Substitutions in a nanobody designed against a CopG family regulator

The target was a bacterial transcriptional regulator of the CopG family, possibly a single domain of the full protein. The site comprised a helix and the strand that follows it, joined by a short loop.

Target sequence: MEKRIGVVGIIVENRLENAPKVNAILSHHASMILGRMGIPDRERDLGLIALVIEGTTDEIGALTGKLGALPGVTVKTALAPPKGEKKK

Starting nanobody (VHH) sequence: QVQLQESGGGLVQAGGSLRLSCAASGTIFRINDMGWYRQAPGKERELVASIASDGSTIYADSVKGRFTISRDNAKNTVYLQMNSLKPEDTAVYYCAVWASPPGGGYVERLYWGQGTQVTVSS

Residues are numbered sequentially along each chain, not by an antibody scheme. All structures and changes in binding were computed, and none was checked by experiment.

In the starting model, the nanobody's framework and CDR2 covered the target helix. Binder I58 lay against target N23 and A24, L47 against S27, and W112 against S31, while Y37 rested on S27 and A30 and hydrogen-bonded to the S27 backbone. In CDR3, L110 met target A30 and W98 covered I33, G35 and R36. Binder D33 (CDR1) and E108 (CDR3) formed salt bridges with target R36, and E108 also paired with its backbone. Every substitution below was made in the binder and compared with the template, the best design up to that point.

Design 1. D33T with E108Q ranked worse than the template. The pair neutralized the acidic side chains that had formed salt bridges with target R36. Losing that attraction may have been the cost in this background, but the variant could not be placed reliably on the target.

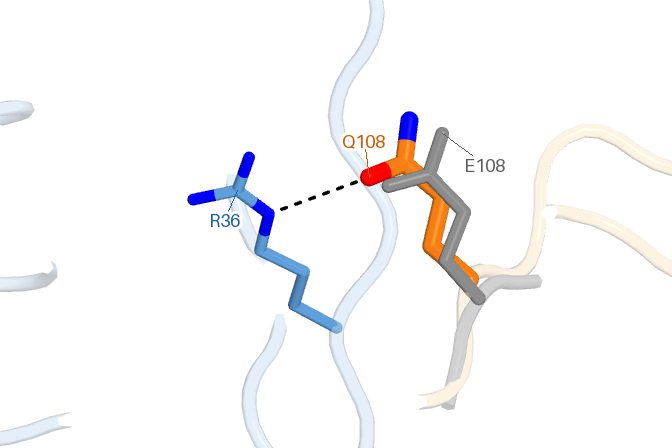
Binder E108Q beside target R36, with the old side chain in gray, the new one in orange and target residues in blue. Only one of the repeated predictions is pictured each time, with dashes for its possible hydrogen bonds; a bond that most other predictions lack is treated as absent in the text.

Design 2. I58V, in CDR2, left the ranking about the same and was not kept. Valine, a carbon smaller than isoleucine, still lay against target A24 but no longer reached N23, suggesting that the N23 contact contributed little.

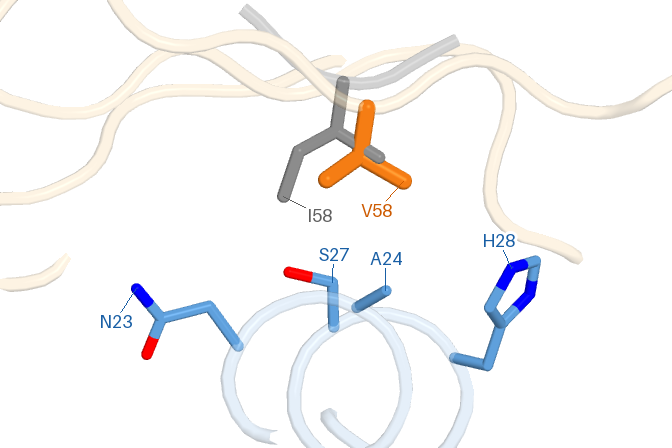
Binder I58V with target N23, A24, S27 and H28.

Design 3. S50R in CDR2 together with R109I in CDR3 was expected to hurt binding. Binder S50 had only grazed target S27, and R109 had grazed L34 and G35. A long, positive arginine may have fitted poorly against the helix, although no dependable model emerged and neither substitution was isolated.

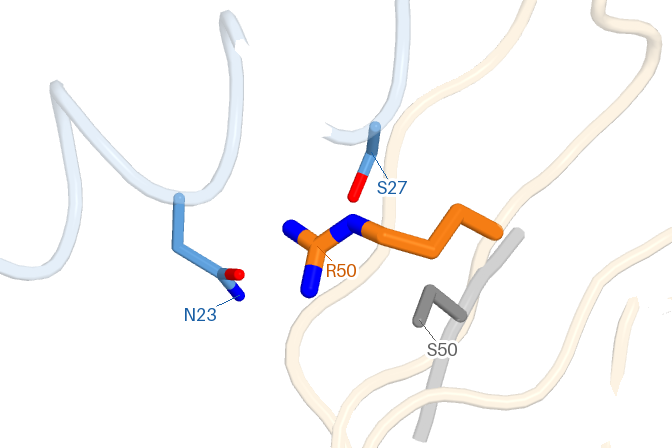
Binder S50R with target N23 and S27.

Design 4. N32Q in CDR1 and Y106L in CDR3 produced no clear change in rank and were set aside. Both original residues were peripheral, N32 brushing target R36 and Y106 brushing R36 and M37. The positions of the longer amide and the nonaromatic leucine remained uncertain.

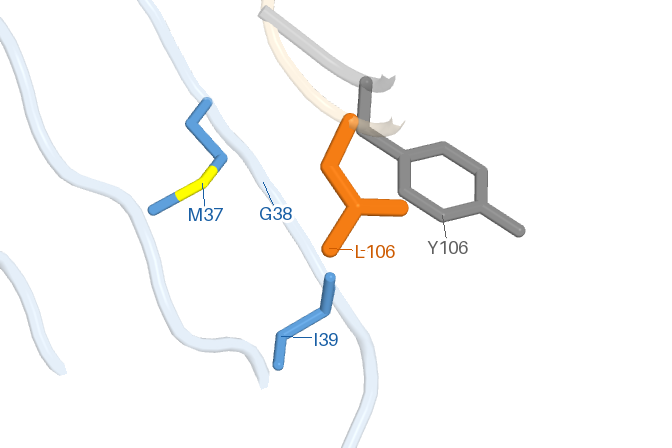
Binder Y106L with target M37, G38 and I39.

Design 5. The combination of D33S and L110W ranked worse. Serine could not retain the salt bridge to target R36, and tryptophan put a large ring where leucine had fitted against A30. Lost charge or crowding could have been responsible, but the predicted complex was too uncertain to tell.

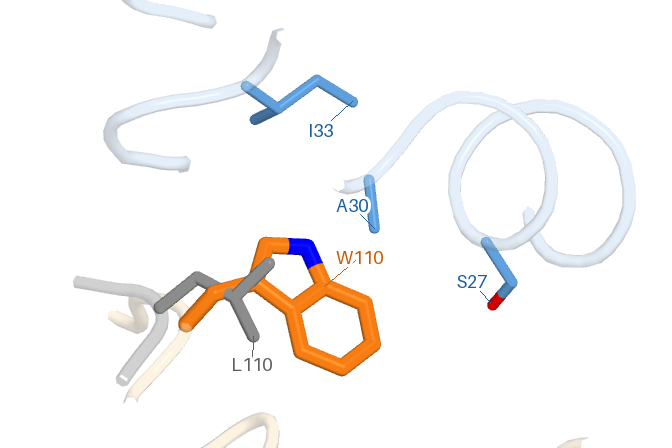
Binder L110W with target S27, A30 and I33.

Design 6. R109K ranked level with the template, which was retained. Lysine preserved the positive charge and, like arginine, only skimmed target L34 and G35, so the interface was essentially unaltered.

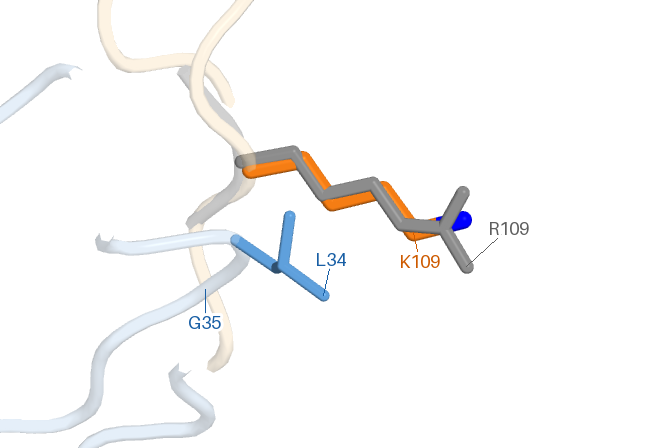
Binder R109K with target L34 and G35.

Design 7. S50D with L110I ranked better and became the template. Aspartate added a negative charge near target S27 but, like serine, made only slight contact. At 110, leucine's firm contact with target A30 gave way to lighter isoleucine contacts across A30, I33 and L34. Elsewhere, binder V107 settled against target M37, I58 lost N23, and framework E44 approached the like-charged target E59. These mixed changes did not clearly explain the gain, which could not be assigned to either substitution.

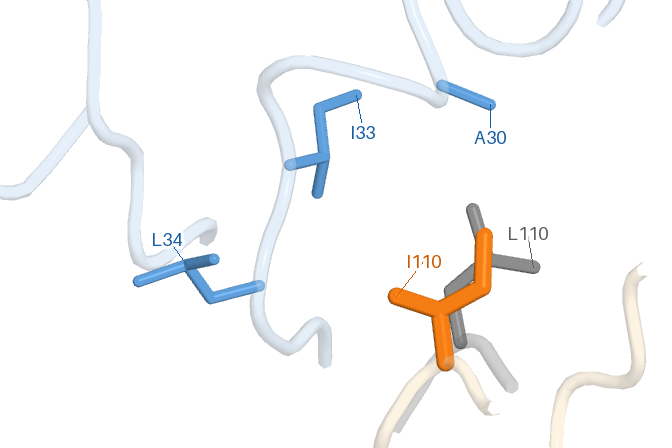
Binder L110I with target A30, I33 and L34.

Design 8. Y106L, now on its own, was expected neither to help nor to hurt, and tyrosine stayed. Leucine exchanged glancing contacts with target R36 and M37 for packing against I39. This end of the strand apparently accommodated either an aromatic or an aliphatic side chain.

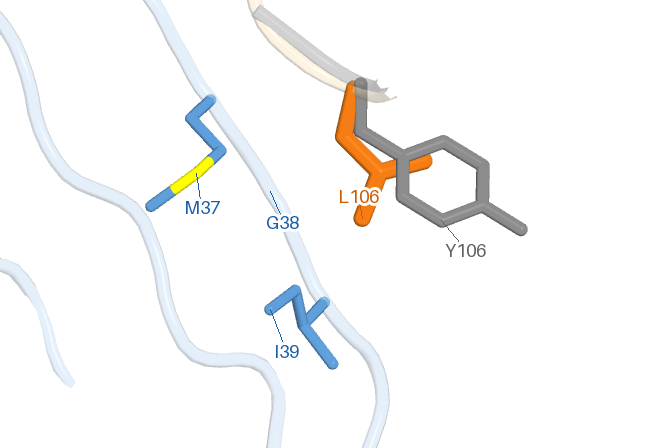
Binder Y106L with target M37, G38 and I39.

Design 9. D33T, G105P, E108Q and R109L together ranked better, and all were carried forward. The salt bridges to target R36 disappeared, and T33 kept only a faint contact. Q108, however, retained the backbone pairing while also hydrogen-bonding to R36 and lying against it. Binder D50 gained a hydrogen bond to target S27. L109 stayed marginal to L34 and G35, and P105, like the glycine before it, made no lasting contact, though proline may have stiffened CDR3. D33T and E108Q had ranked worse in design 1, so the other substitutions or the new template evidently altered or outweighed their effect. The salt bridges were dispensable in this setting.

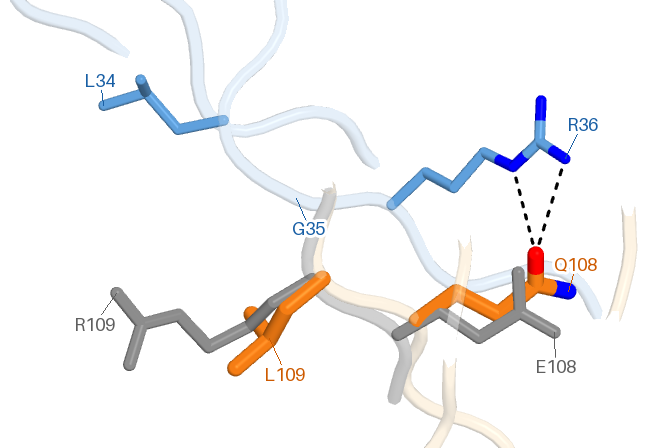
Binder E108Q and R109L with target L34, G35 and R36.

Design 10. With T33N, Q108Y, L109G and I110K, the nanobody ranked far worse. Tyrosine replaced the amide that had bonded to target R36, and lysine brought a charge to the nonpolar patch at A30 and L34, where I110 had been packed. The residues at 33 and 109 had been only lightly engaged, although glycine could have loosened CDR3. Without a trustworthy model, these explanations could not be distinguished.

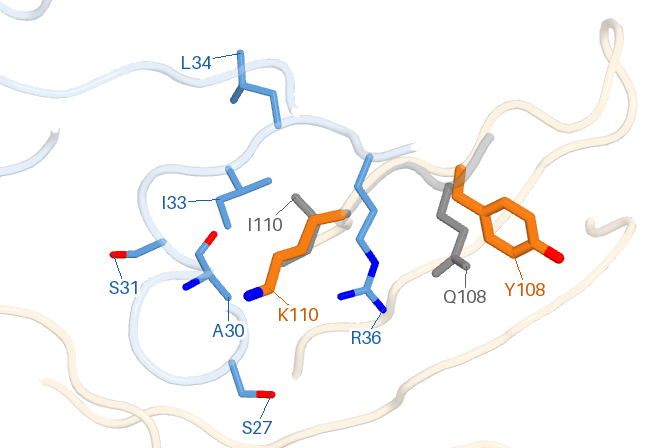
Binder Q108Y and I110K laid onto the earlier design's pose, with target S27, A30, S31, I33, L34 and R36.

Design 11. D50V plus I58T, both in CDR2, was expected to hurt binding greatly. Valine could not form aspartate's hydrogen bond to target S27, and threonine placed a hydroxyl at the nonpolar contact with A24. Each was a plausible mismatch, but the variant's placement was unresolved.

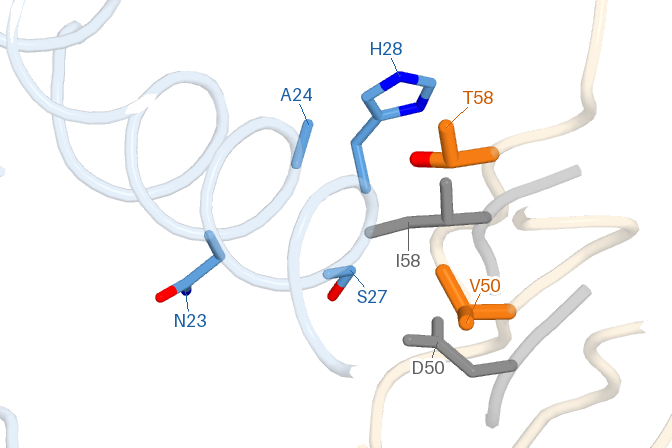
Binder I58T and D50V with target N23, A24, S27 and H28.

Design 12. A variant carrying D50F, W98G, Y106D and I110V ranked far worse. It gave up the hydrogen-bonding group at target S27 and the indole ring covering I33, G35 and R36. It also introduced a charge where tyrosine now lay against I39 and shortened the side chain at A30 and L34. No reliable arrangement was found, and the damage could not be apportioned.

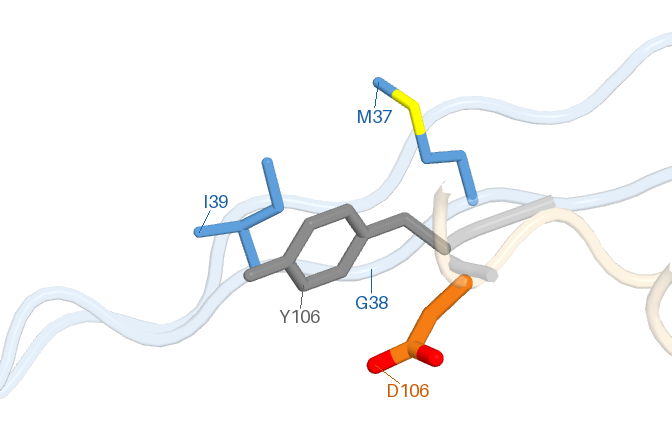
Binder Y106D laid onto the earlier design's pose, with target M37, G38 and I39.

Design 13. D50Q alone ranked far worse. Glutamine still hydrogen-bonded to target S27, so that contact did not account for the difference. The likelier causes were the lost negative charge, the longer side chain, or both.

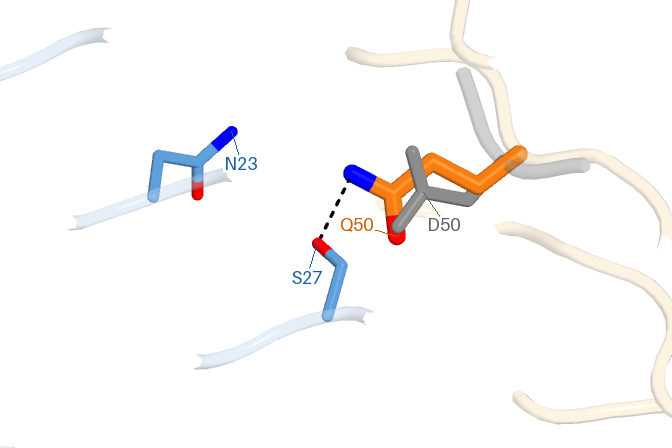
Binder D50Q with target N23 and S27.

Design 14. I58P, Y106F, V107A and L109M were jointly expected to hurt binding severely. Proline replaced the residue resting on target A24 and may have distorted the binder's backbone, while alanine trimmed the side chain lying against M37. Phenylalanine at I39 and methionine near L34 and G35 were milder exchanges. The complex was poorly defined, leaving the cause open.

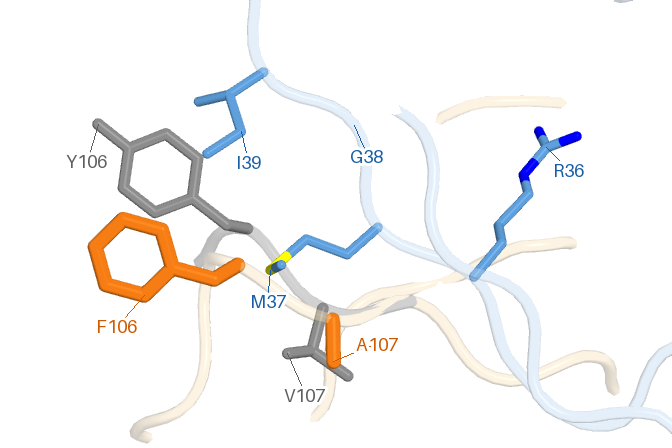
Binder Y106F and V107A with target R36, M37, G38 and I39.

Design 15. G104A, in CDR3, ranked better and was adopted into the template. Neither glycine nor alanine touched the target consistently, so contacts offered no explanation. Alanine restricts the backbone more than glycine and, next to P105, may have helped hold the loop in a suitable shape.

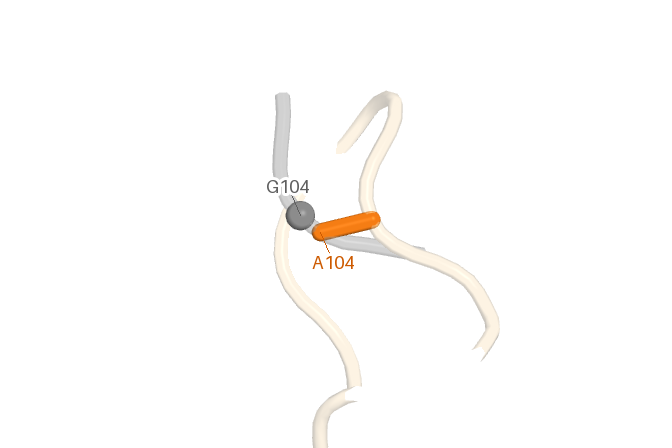
Binder G104A, with no target residue close enough to be drawn.

Design 16. D50E was expected to hurt binding. Glutamate kept both the charge and the hydrogen bond to target S27, yet was a methylene longer. The penalty was smaller than for glutamine on the previous template, suggesting that length and charge both mattered.

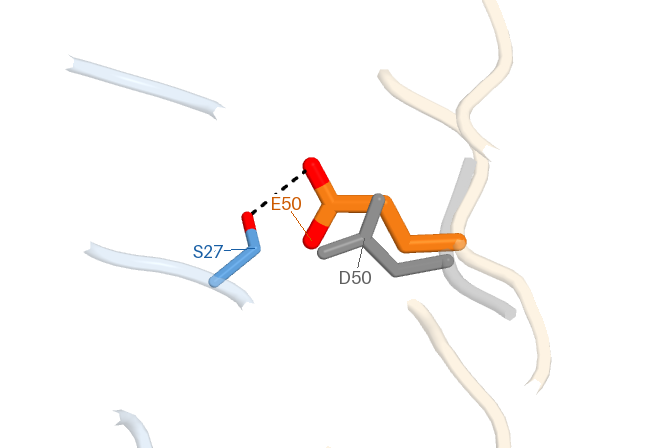
Binder D50E with target S27.

Design 17. Restoring the starting residues with D50S and Q108E ranked far worse. Serine made only slight contact with target S27, without the hydrogen bond, and framework R45 lost its contact with target S31. E108 kept the backbone pairing and regained its salt bridge to R36, but this did not rescue the pair. The result was consistent with a preference for aspartate at 50, though the substitutions were not separated.

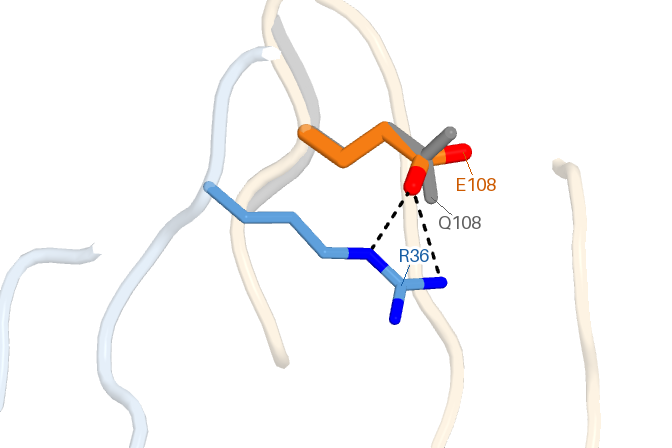
Binder Q108E with target R36.

The best design overall was design 15, which carried D33T, S50D, G104A, G105P, E108Q, R109L and L110I. It ranked far better than the starting nanobody, and its interface was predicted with moderate confidence.

Final sequence: QVQLQESGGGLVQAGGSLRLSCAASGTIFRINTMGWYRQAPGKERELVADIASDGSTIYADSVKGRFTISRDNAKNTVYLQMNSLKPEDTAVYYCAVWASPPGAPYVQLIYWGQGTQVTVSS

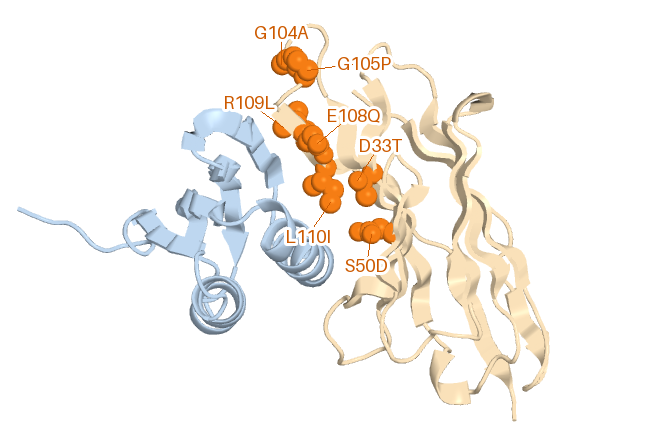
The final complex, with the target in pale blue, the binder in pale orange and side chains that differ from the start as orange spheres.

On the target helix, the predictions favored a short, acidic side chain at binder position 50, hydrogen-bonded to S27. Glutamate and glutamine each ranked below aspartate despite making that bond. Position 58 accepted isoleucine or valine against target A24. Binder Y37, R45, L47 and W112 covered target S27, H28, A30 and S31, but were never varied.

Along the target strand, the favored model had CDR3 pairing backbone to backbone, with binder Y106 at G38, Q108 at R36 and I110 at L34. Neutral glutamine served at R36 without a salt bridge. The packing came largely from hydrophobic side chains: W98 over target I33, G35 and R36, Y106 on M37 and I39, V107 on M37, and I110 on L34. Away from the target, alanine was preferred to glycine at 104.

The predictions argued most directly against lengthening or neutralizing D50. Bulky or charged residues at 110, polar residues or proline at 58, a charge at 106, and smaller residues at 98 or 107 also appeared best avoided, although each was tested only alongside other substitutions.